Designing a minibinder against a Poribacteria NTPase

The binder covers a patch of the target made of one face of a helix, the loop that follows it, and neighbouring strands joined by a short turn. This surface mixes greasy side chains with acidic ones and with exposed backbone. The target is an NTPase from Poribacteria bacterium, possibly one domain of it, and the binder is a helical protein of 86 residues. Every structure and every change in binding described here is computed by a predictive model, and none is measured.

Target sequence: MKKSNEKIKNILITGNPGVGKTTLIHRLISKLDVPAGGFYTSEIRDENGRRHGFKIISLNGDEGIMASVDIISKNKVSKYGVDVETIDRIGVNAIEEAIENNKIIVIDEIGRMELFSKRFQDITISALNSPSLVLGTISAKDNAFTKKIKERQDTKIVTLTKQNFAEIETYLERLLLKSEPFSKKIDGSQE

Starting binder: SREEVLAAIRAFLEAVRRGEPSALPNSYRLFGEIKKYPLEEQLRIYRELLRLLEEEMETSENKEAYEFPIRQVKWNIRLIEKKLAQ

Folding the sequences together gives this model.
Amino acid sequence: MKKSNEKIKNILITGNPGVGKTTLIHRLISKLDVPAGGFYTSEIRDENGRRHGFKIISLNGDEGIMASVDIISKNKVSKYGVDVETIDRIGVNAIEEAIENNKIIVIDEIGRMELFSKRFQDITISALNSPSLVLGTISAKDNAFTKKIKERQDTKIVTLTKQNFAEIETYLERLLLKSEPFSKKIDGSQE
Amino acid sequence: SREEVLAAIRAFLEAVRRGEPSALPNSYRLFGEIKKYPLEEQLRIYRELLRLLEEEMETSENKEAYEFPIRQVKWNIRLIEKKLAQ
């Protein structure tokens, strides 16, 4: 069944690590007149340049260690123990606040580590169903949850590479800046 | 702490002067430090930050670099004013 572009309100970027997915999201939100909330993630590397873990950073300034080789947890991805409480406290709360304040909702990433949180799964669906623009990233590798998200009629999946970065940025800028639903003024808290 | 907020302000302003990509992580760090204060103090800090950004923009050769940081600070001011009015 073909997706209808008429009601796209969720844009999810997929692509290999390091192609610039987070950079693209931040460049796009810097051009919009609506405040953004939610979270993104960042790698933590040791002195030898090896990945040691991942931190979660909300757009309102909370941060914590989401996953690390030093975390002992039943919830693991590869060598990294995942701290579900930190995902809930920082990630879920940031999405919740963004929904409540009619902000653009950044979710970077809908991925294996974050999906250990049932609360994250629930709030992600609420964000996708909300009137607010969701601008995020999603794992290329599917499970039942991510597959259903990618099949949504209101959701556009975009594959980003280093080669098409400028082309994708231009395409998304046109989509977001010329679409009335995405450029709507949030109530009196804007301006 | 006060020293942490001042250091975050300096880092944020330096990042703004250098351009947009380096400013975004510093802005979130600064907002997180400001959040540790009572709302009325947060508002005073954001209003001072706004004045500094607007002052720097007036004499800057790269005024575009200041546009989004100024919007971010204005949005925070509006949000805090709304919370204080309740």

At the start, the binder's second helix lays L24 against target H26 and Y28 against target Y40 and L59, while its K35 reaches target N60 and D62. On the fourth helix, binder F68 meets target S30, R71 meets target S30 and D33, W75 covers target D33, V34 and P35, and R78 touches target E191. Each design is made from, and compared with, the best one so far, called the parent. All edits are to the binder.

1. Q: Binder P21 and R29 in the second helix and E64 in the fourth have no lasting contact with the target. What does P21W+R29H+E64D do? A: The design is predicted to bind more tightly and becomes the parent. The new side chains make no lasting contact either, so the interface does not explain the gain. An effect on the binder's own shape is possible, and no single edit can take the credit.

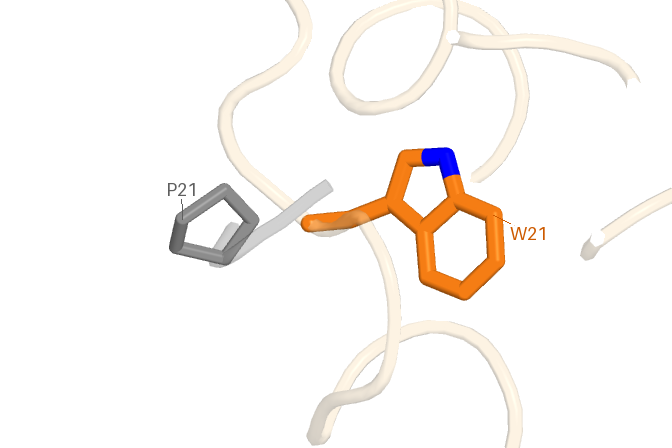
P21W, with no target residue near enough to draw; in the close-ups the old side chain is gray, the new one orange and target residues blue. Each close-up shows one of several predicted models, with close polar atoms joined by dashes; the text goes by what most predictions agree on, which may be fewer bonds.

2. Q: Binder Y28 rests against target Y40 and L59, while Y37 in a loop and R44 in the third helix stay clear of the target. How does Y28F+Y37Q+R44E fare? A: Predicted affinity falls sharply, and the binder can no longer be placed reliably. Y28F is the natural suspect because it alone alters a contact residue, but this design cannot separate it from its companions.

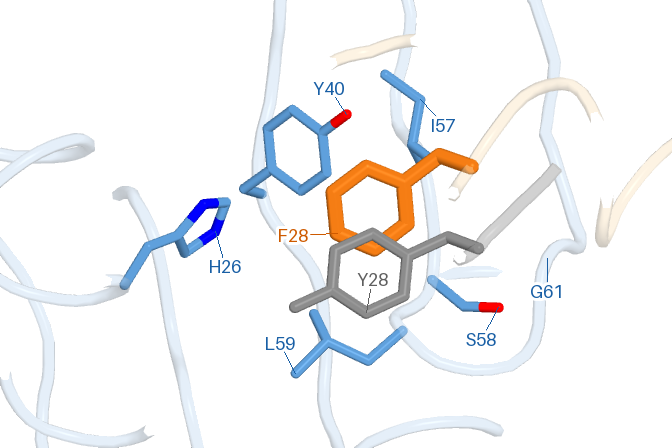
Y28F beside target H26, Y40 and L59.

3. Q: Y28F alone keeps the ring that lies against target Y40 and L59 and removes only its hydroxyl. What follows? A: The binder is predicted to bind far more weakly, again without a dependable position on the target. This small edit is therefore enough to do the damage. The hydroxyl may help orient the ring, although the parent shows no hydrogen bond from it to the target.

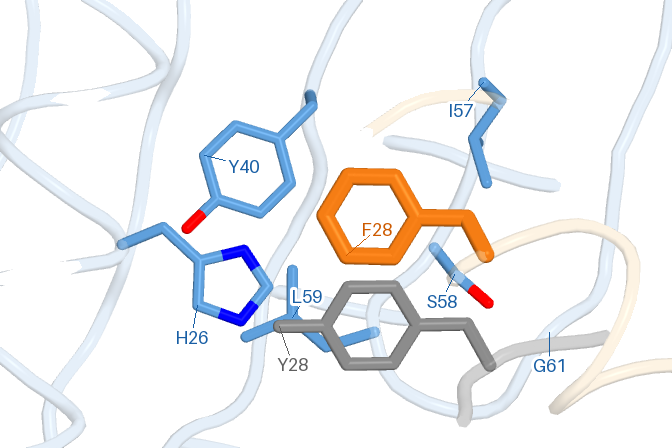
Y28F among target H26, Y40, I57 and L59.

4. Q: Binder Y46 sits in the third helix and has no persistent contact with the target. What is the effect of Y46Q? A: Predicted affinity drops steeply. Q46 does not engage the target either, yet binder K35 loses its hydrogen bond to the side chain of target N60 and its salt bridge with D62. The tyrosine may support the helical bundle that holds K35 in place, so that removing the ring is felt at a distance.

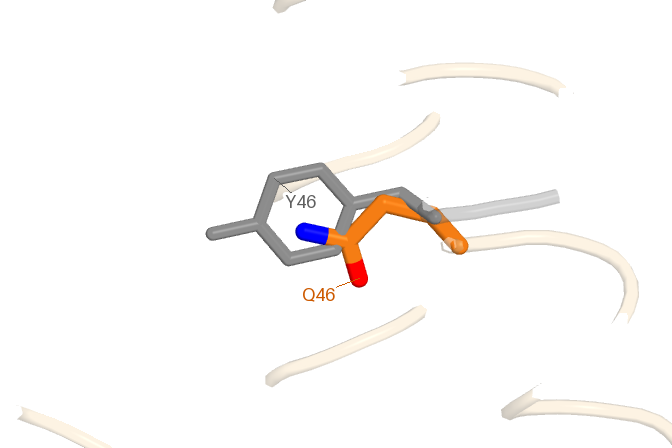
Y46Q, with no target residue close enough to be shown.

5. Q: Binder W75, in the fourth helix, spreads across target D33, V34 and P35. What happens with W75H, which puts a smaller, more polar ring there? A: The design is predicted to bind much more weakly. H75 still touches P35 but loses D33 and V34. The likely reason is coverage: tryptophan's broad double ring can lie along this stretch of loop, whereas a single ring meets only part of it.

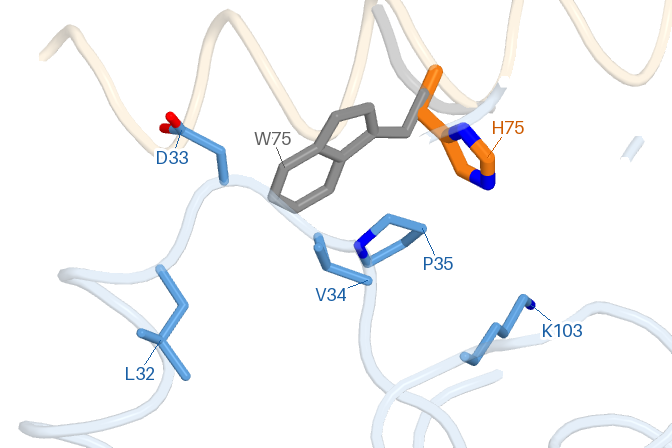
W75H beside target D33, V34 and P35.

6. Q: Binder S22 in the second helix and A65 in the fourth keep off the target, while Y28 leans on target Y40 and L59. Where does S22N+Y28F+A65P lead? A: It leads to a large fall in predicted affinity. This time the binder can be placed, with F28 still against Y40 and L59 and with N22 and P65 out of contact. Keeping the ring's neighbours is apparently not enough, though a proline in the fourth helix may add a cost of its own.

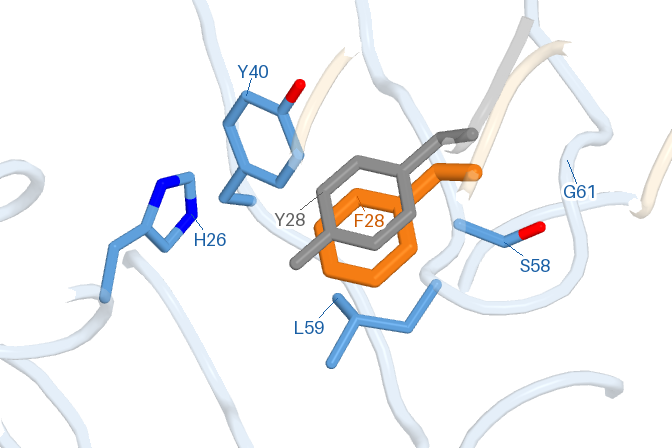
Y28F with target H26, Y40, S58 and L59.

7. Q: Binder Y28 lies on target Y40 and L59, and G32 just grazes target N60 and G61. Binder R71 donates a hydrogen bond to the backbone of target S30 and forms a salt bridge with D33. What comes of Y28F+G32P+R71K? A: Binding is predicted to be far weaker, and no trustworthy arrangement emerges. Proline tends to disrupt a helix, and lysine keeps the charge but lacks arginine's forked tip. Both could hurt, but Y28F causes a large loss unaided, so neither is shown to.

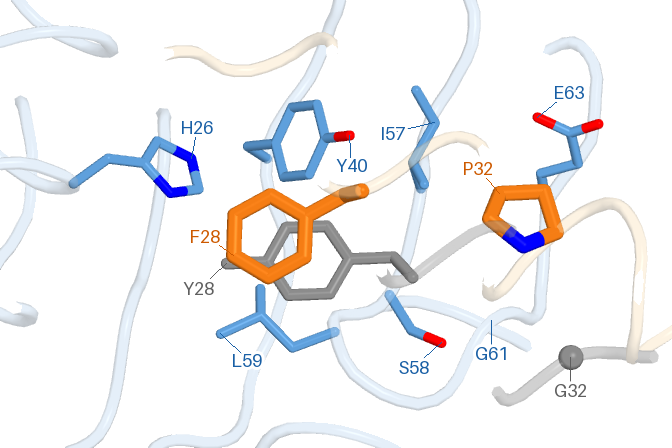
Y28F and G32P near target Y40, L59, G61 and E63.

8. Q: In the binder's second helix, A23 has no lasting target contact, L24 touches target H26, and G32 brushes target N60 and G61. How does A23M+L24H+G32A compare with the parent? A: Predicted affinity falls a long way, and the binder's position becomes uncertain. Histidine may be a poor substitute for the greasy leucine, or even a methyl group at position 32 may crowd the target's turn. The three edits come together, so the cause stays open.

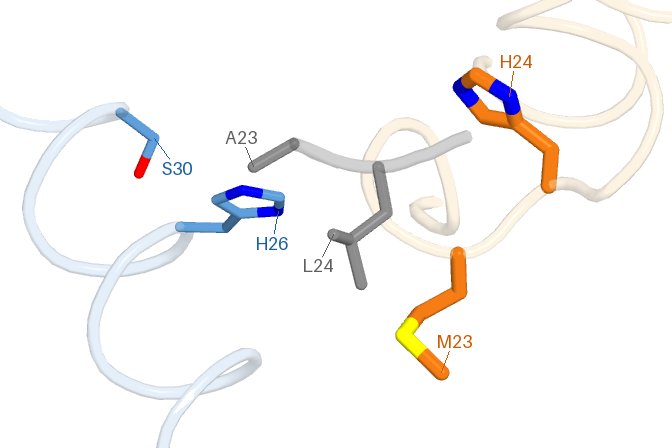
A23M and L24H near target H26 and S30.

9. Q: In the parent, binder R78 in the fourth helix touches target E191 and forms a salt bridge with it. What does the neutral replacement R78Q do? A: Predicted affinity rises, and this design becomes the parent. Q78 has no lasting target contact, while binder Y28 gains a hydrogen bond to target H26. E191 ends the target chain, where a salt bridge may be too mobile to be worth much. Releasing it may let the binder settle better on the main patch.

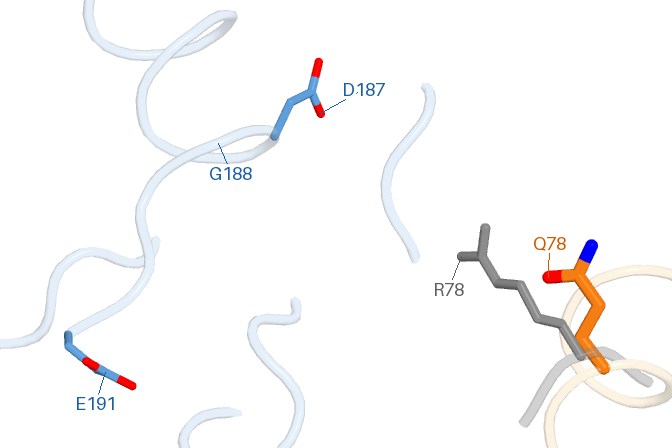
R78Q near target D187, G188 and E191.

10. Q: Binder S1 at the start of the chain and L6 in the first helix do not engage the target, while W75 covers target D33, V34 and P35. What is the result of S1G+L6E+W75F? A: The design is predicted to bind far more weakly. F75 touches target P35 and K103 but gives up D33 and V34, and binder W21 now meets target H26. The lost coverage echoes W75H and suggests that ring size matters here. However, L6E could also unsettle the fold by putting a charge in place of a leucine.

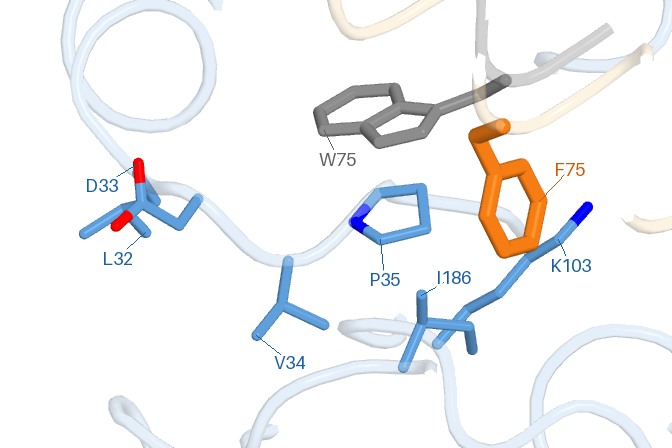
W75F among target D33, V34, P35 and K103.

11. Q: Binder Y28 now hydrogen-bonds to target H26 and nestles against H26, Y40 and L59. Binder R71 holds target S30 and D33, and E14 in the first helix is out of contact. What about E14R+Y28F+R71K? A: Predicted affinity plunges, and the model finds no convincing placement. Phenylalanine cannot make the hydrogen bond to H26, which plausibly contributes. Because R71K again comes with Y28F, its own cost remains unknown.

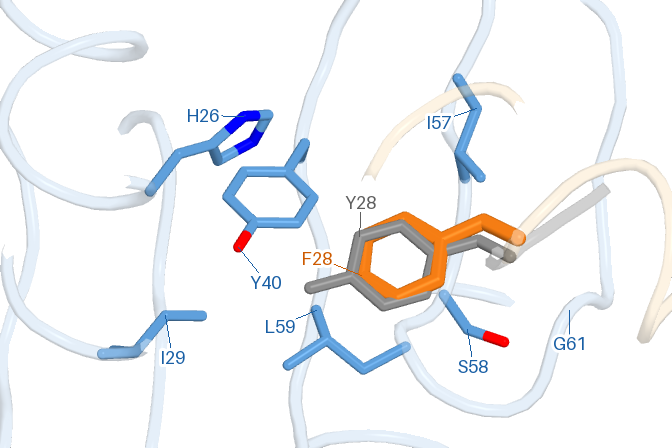
Y28F beside target H26, I29, Y40 and L59.

12. Q: Y28F+W75F+Q78R alters the binder tyrosine at target H26, Y40 and L59 and the tryptophan on target D33, V34 and P35. It also returns arginine to position 78, where glutamine has no lasting contact. How does it do? A: Much weaker binding is predicted, with no reliable geometry for the complex. This fits the earlier designs, since Y28F is costly alone, W75F accompanies a loss of loop coverage, and Q78R undoes a favorable edit. Their shares cannot be told apart.

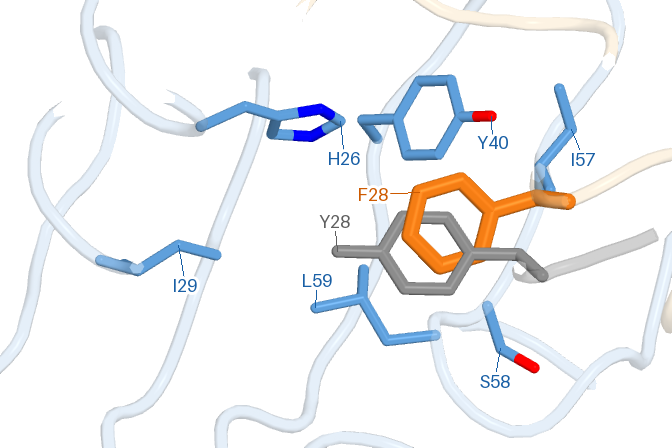
Y28F with target H26, Y40, I57 and L59.

13. Q: Binder W21 and N26, in the second helix, have no persistent target contact in the parent, while Y28 bonds to target H26 and lies against Y40 and L59. What does W21P+N26A+Y28F bring? A: The design is predicted to bind more weakly, though the loss is milder than in the other designs with Y28F. F28 keeps Y40 and L59 but loses both the hydrogen bond and the contact with H26, a likely cause of the decline. P21 and A26 stay off the target, and the contacts do not explain why the fall is smaller.

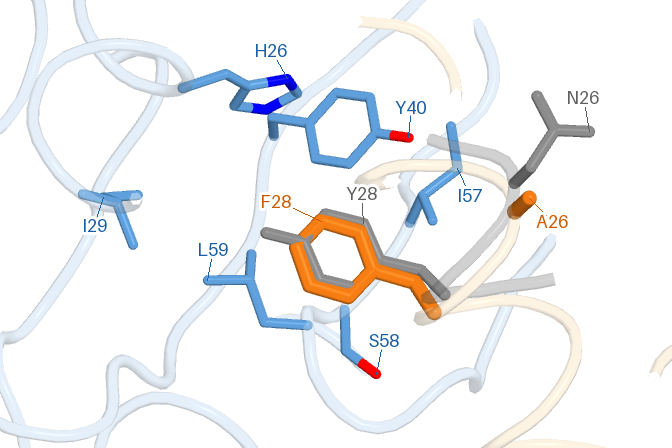
Y28F and N26A near target H26, I29, Y40 and L59.

14. Q: Binder P25 only skims target Y40, Y28 sits among target H26, Y40 and L59, and R71 pairs with target D33 and the backbone of S30. What happens with P25W+Y28W+R71D? A: Predicted affinity falls heavily, and the binder has no well-defined position. Two tryptophans a helical turn apart may overfill the space by Y40. Aspartate at 71 would also face the like charge of D33 and could not donate a hydrogen bond to S30. Any of these could be responsible.

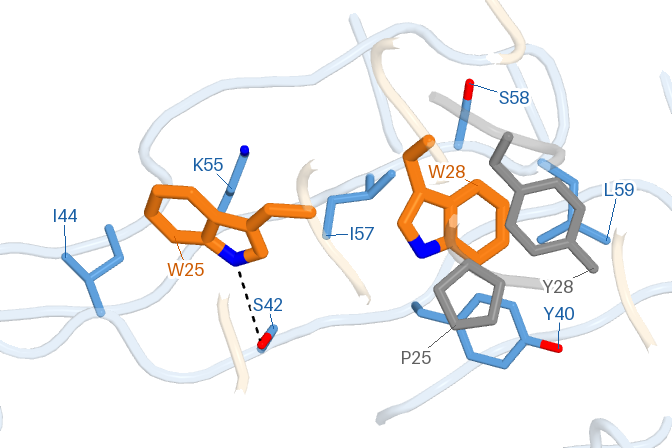
Y28W and P25W near target Y40, S42, I57 and L59.

15. Q: Binder K35 hydrogen-bonds to the backbone and side chain of target N60 and forms a salt bridge with D62. What is the effect of Y28F+K35P+R71H, which also changes the tyrosine at target H26, Y40 and L59 and the arginine at target S30 and D33? A: The binder is predicted to bind far more weakly and cannot be positioned with any assurance. Proline offers none of lysine's bonds, and histidine is shorter than arginine and mostly uncharged. The design probably loses polar anchors across the patch, with no single edit isolated.

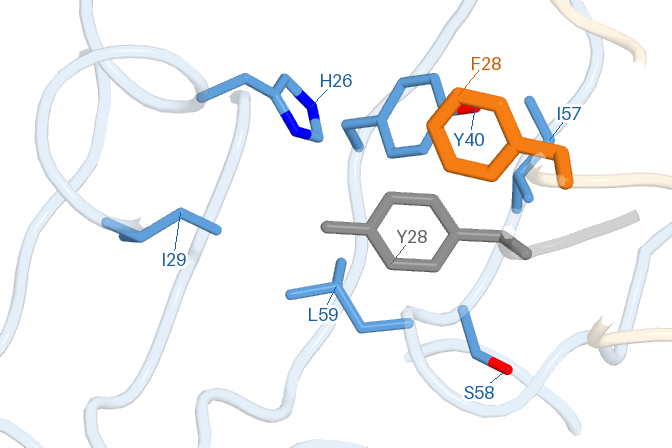
Y28F among target H26, I29, Y40 and L59.

16. Q: Binder F68, in the fourth helix, rests on target I29 and S30. Nearby, binder R71 grips target S30 and D33, and Y28 meets target H26, Y40 and L59. How does Y28H+F68L+R71L fare? A: A steep drop in affinity is predicted, and the placement is again unreliable. Histidine is shorter than tyrosine, leucine at 68 offers less surface than phenylalanine, and leucine at 71 can form neither a salt bridge nor a side-chain hydrogen bond. Each is a plausible contributor.

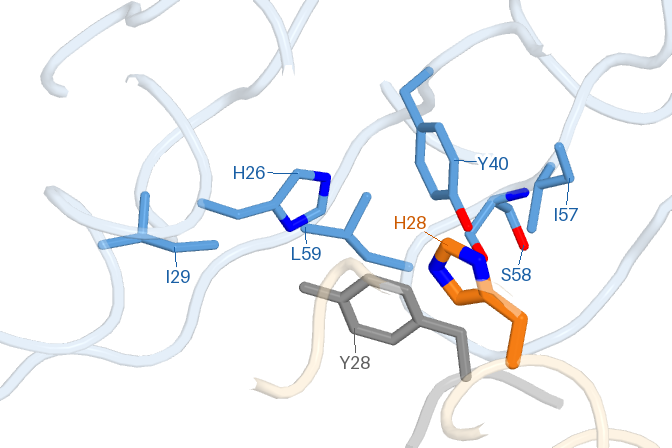
Y28H beside target H26, Y40, I57 and L59.

The best design overall is design 9, which carries P21W+R29H+E64D+R78Q. It is predicted to bind more tightly than the starting binder, and its interface is modelled with confidence.

Final binder: SREEVLAAIRAFLEAVRRGEWSALPNSYHLFGEIKKYPLEEQLRIYRELLRLLEEEMETSENKDAYEFPIRQVKWNIQLIEKKLAQ

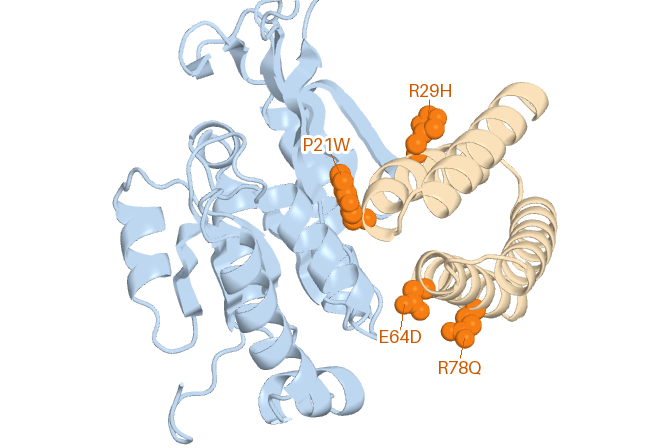
The whole final complex, with the target pale blue, the binder pale orange and the side chains that differ from the start as orange spheres.

What does this target want from a binder? The predictions favor an interface carried by binder positions 28, 35, 68, 71 and 75. The firmest evidence is for two aromatic residues: tyrosine at 28, which lies against target Y40 and L59 and can hydrogen-bond to H26, and tryptophan at 75, broad enough to span target D33, V34 and P35. The predicted interface also uses lysine at 35 for target N60 and D62, phenylalanine at 68 for target I29 and S30, and arginine at 71 for target D33 and the S30 backbone. These three are changed only alongside other edits, so the case for them rests mainly on their contacts.

At position 78, the predictions favor neutral glutamine over an arginine that reaches for the target's chain end. They argue against removing the hydroxyl at 28, shrinking the ring at 75, or trading Y46 for glutamine, even though that tyrosine makes no lasting contact with the target.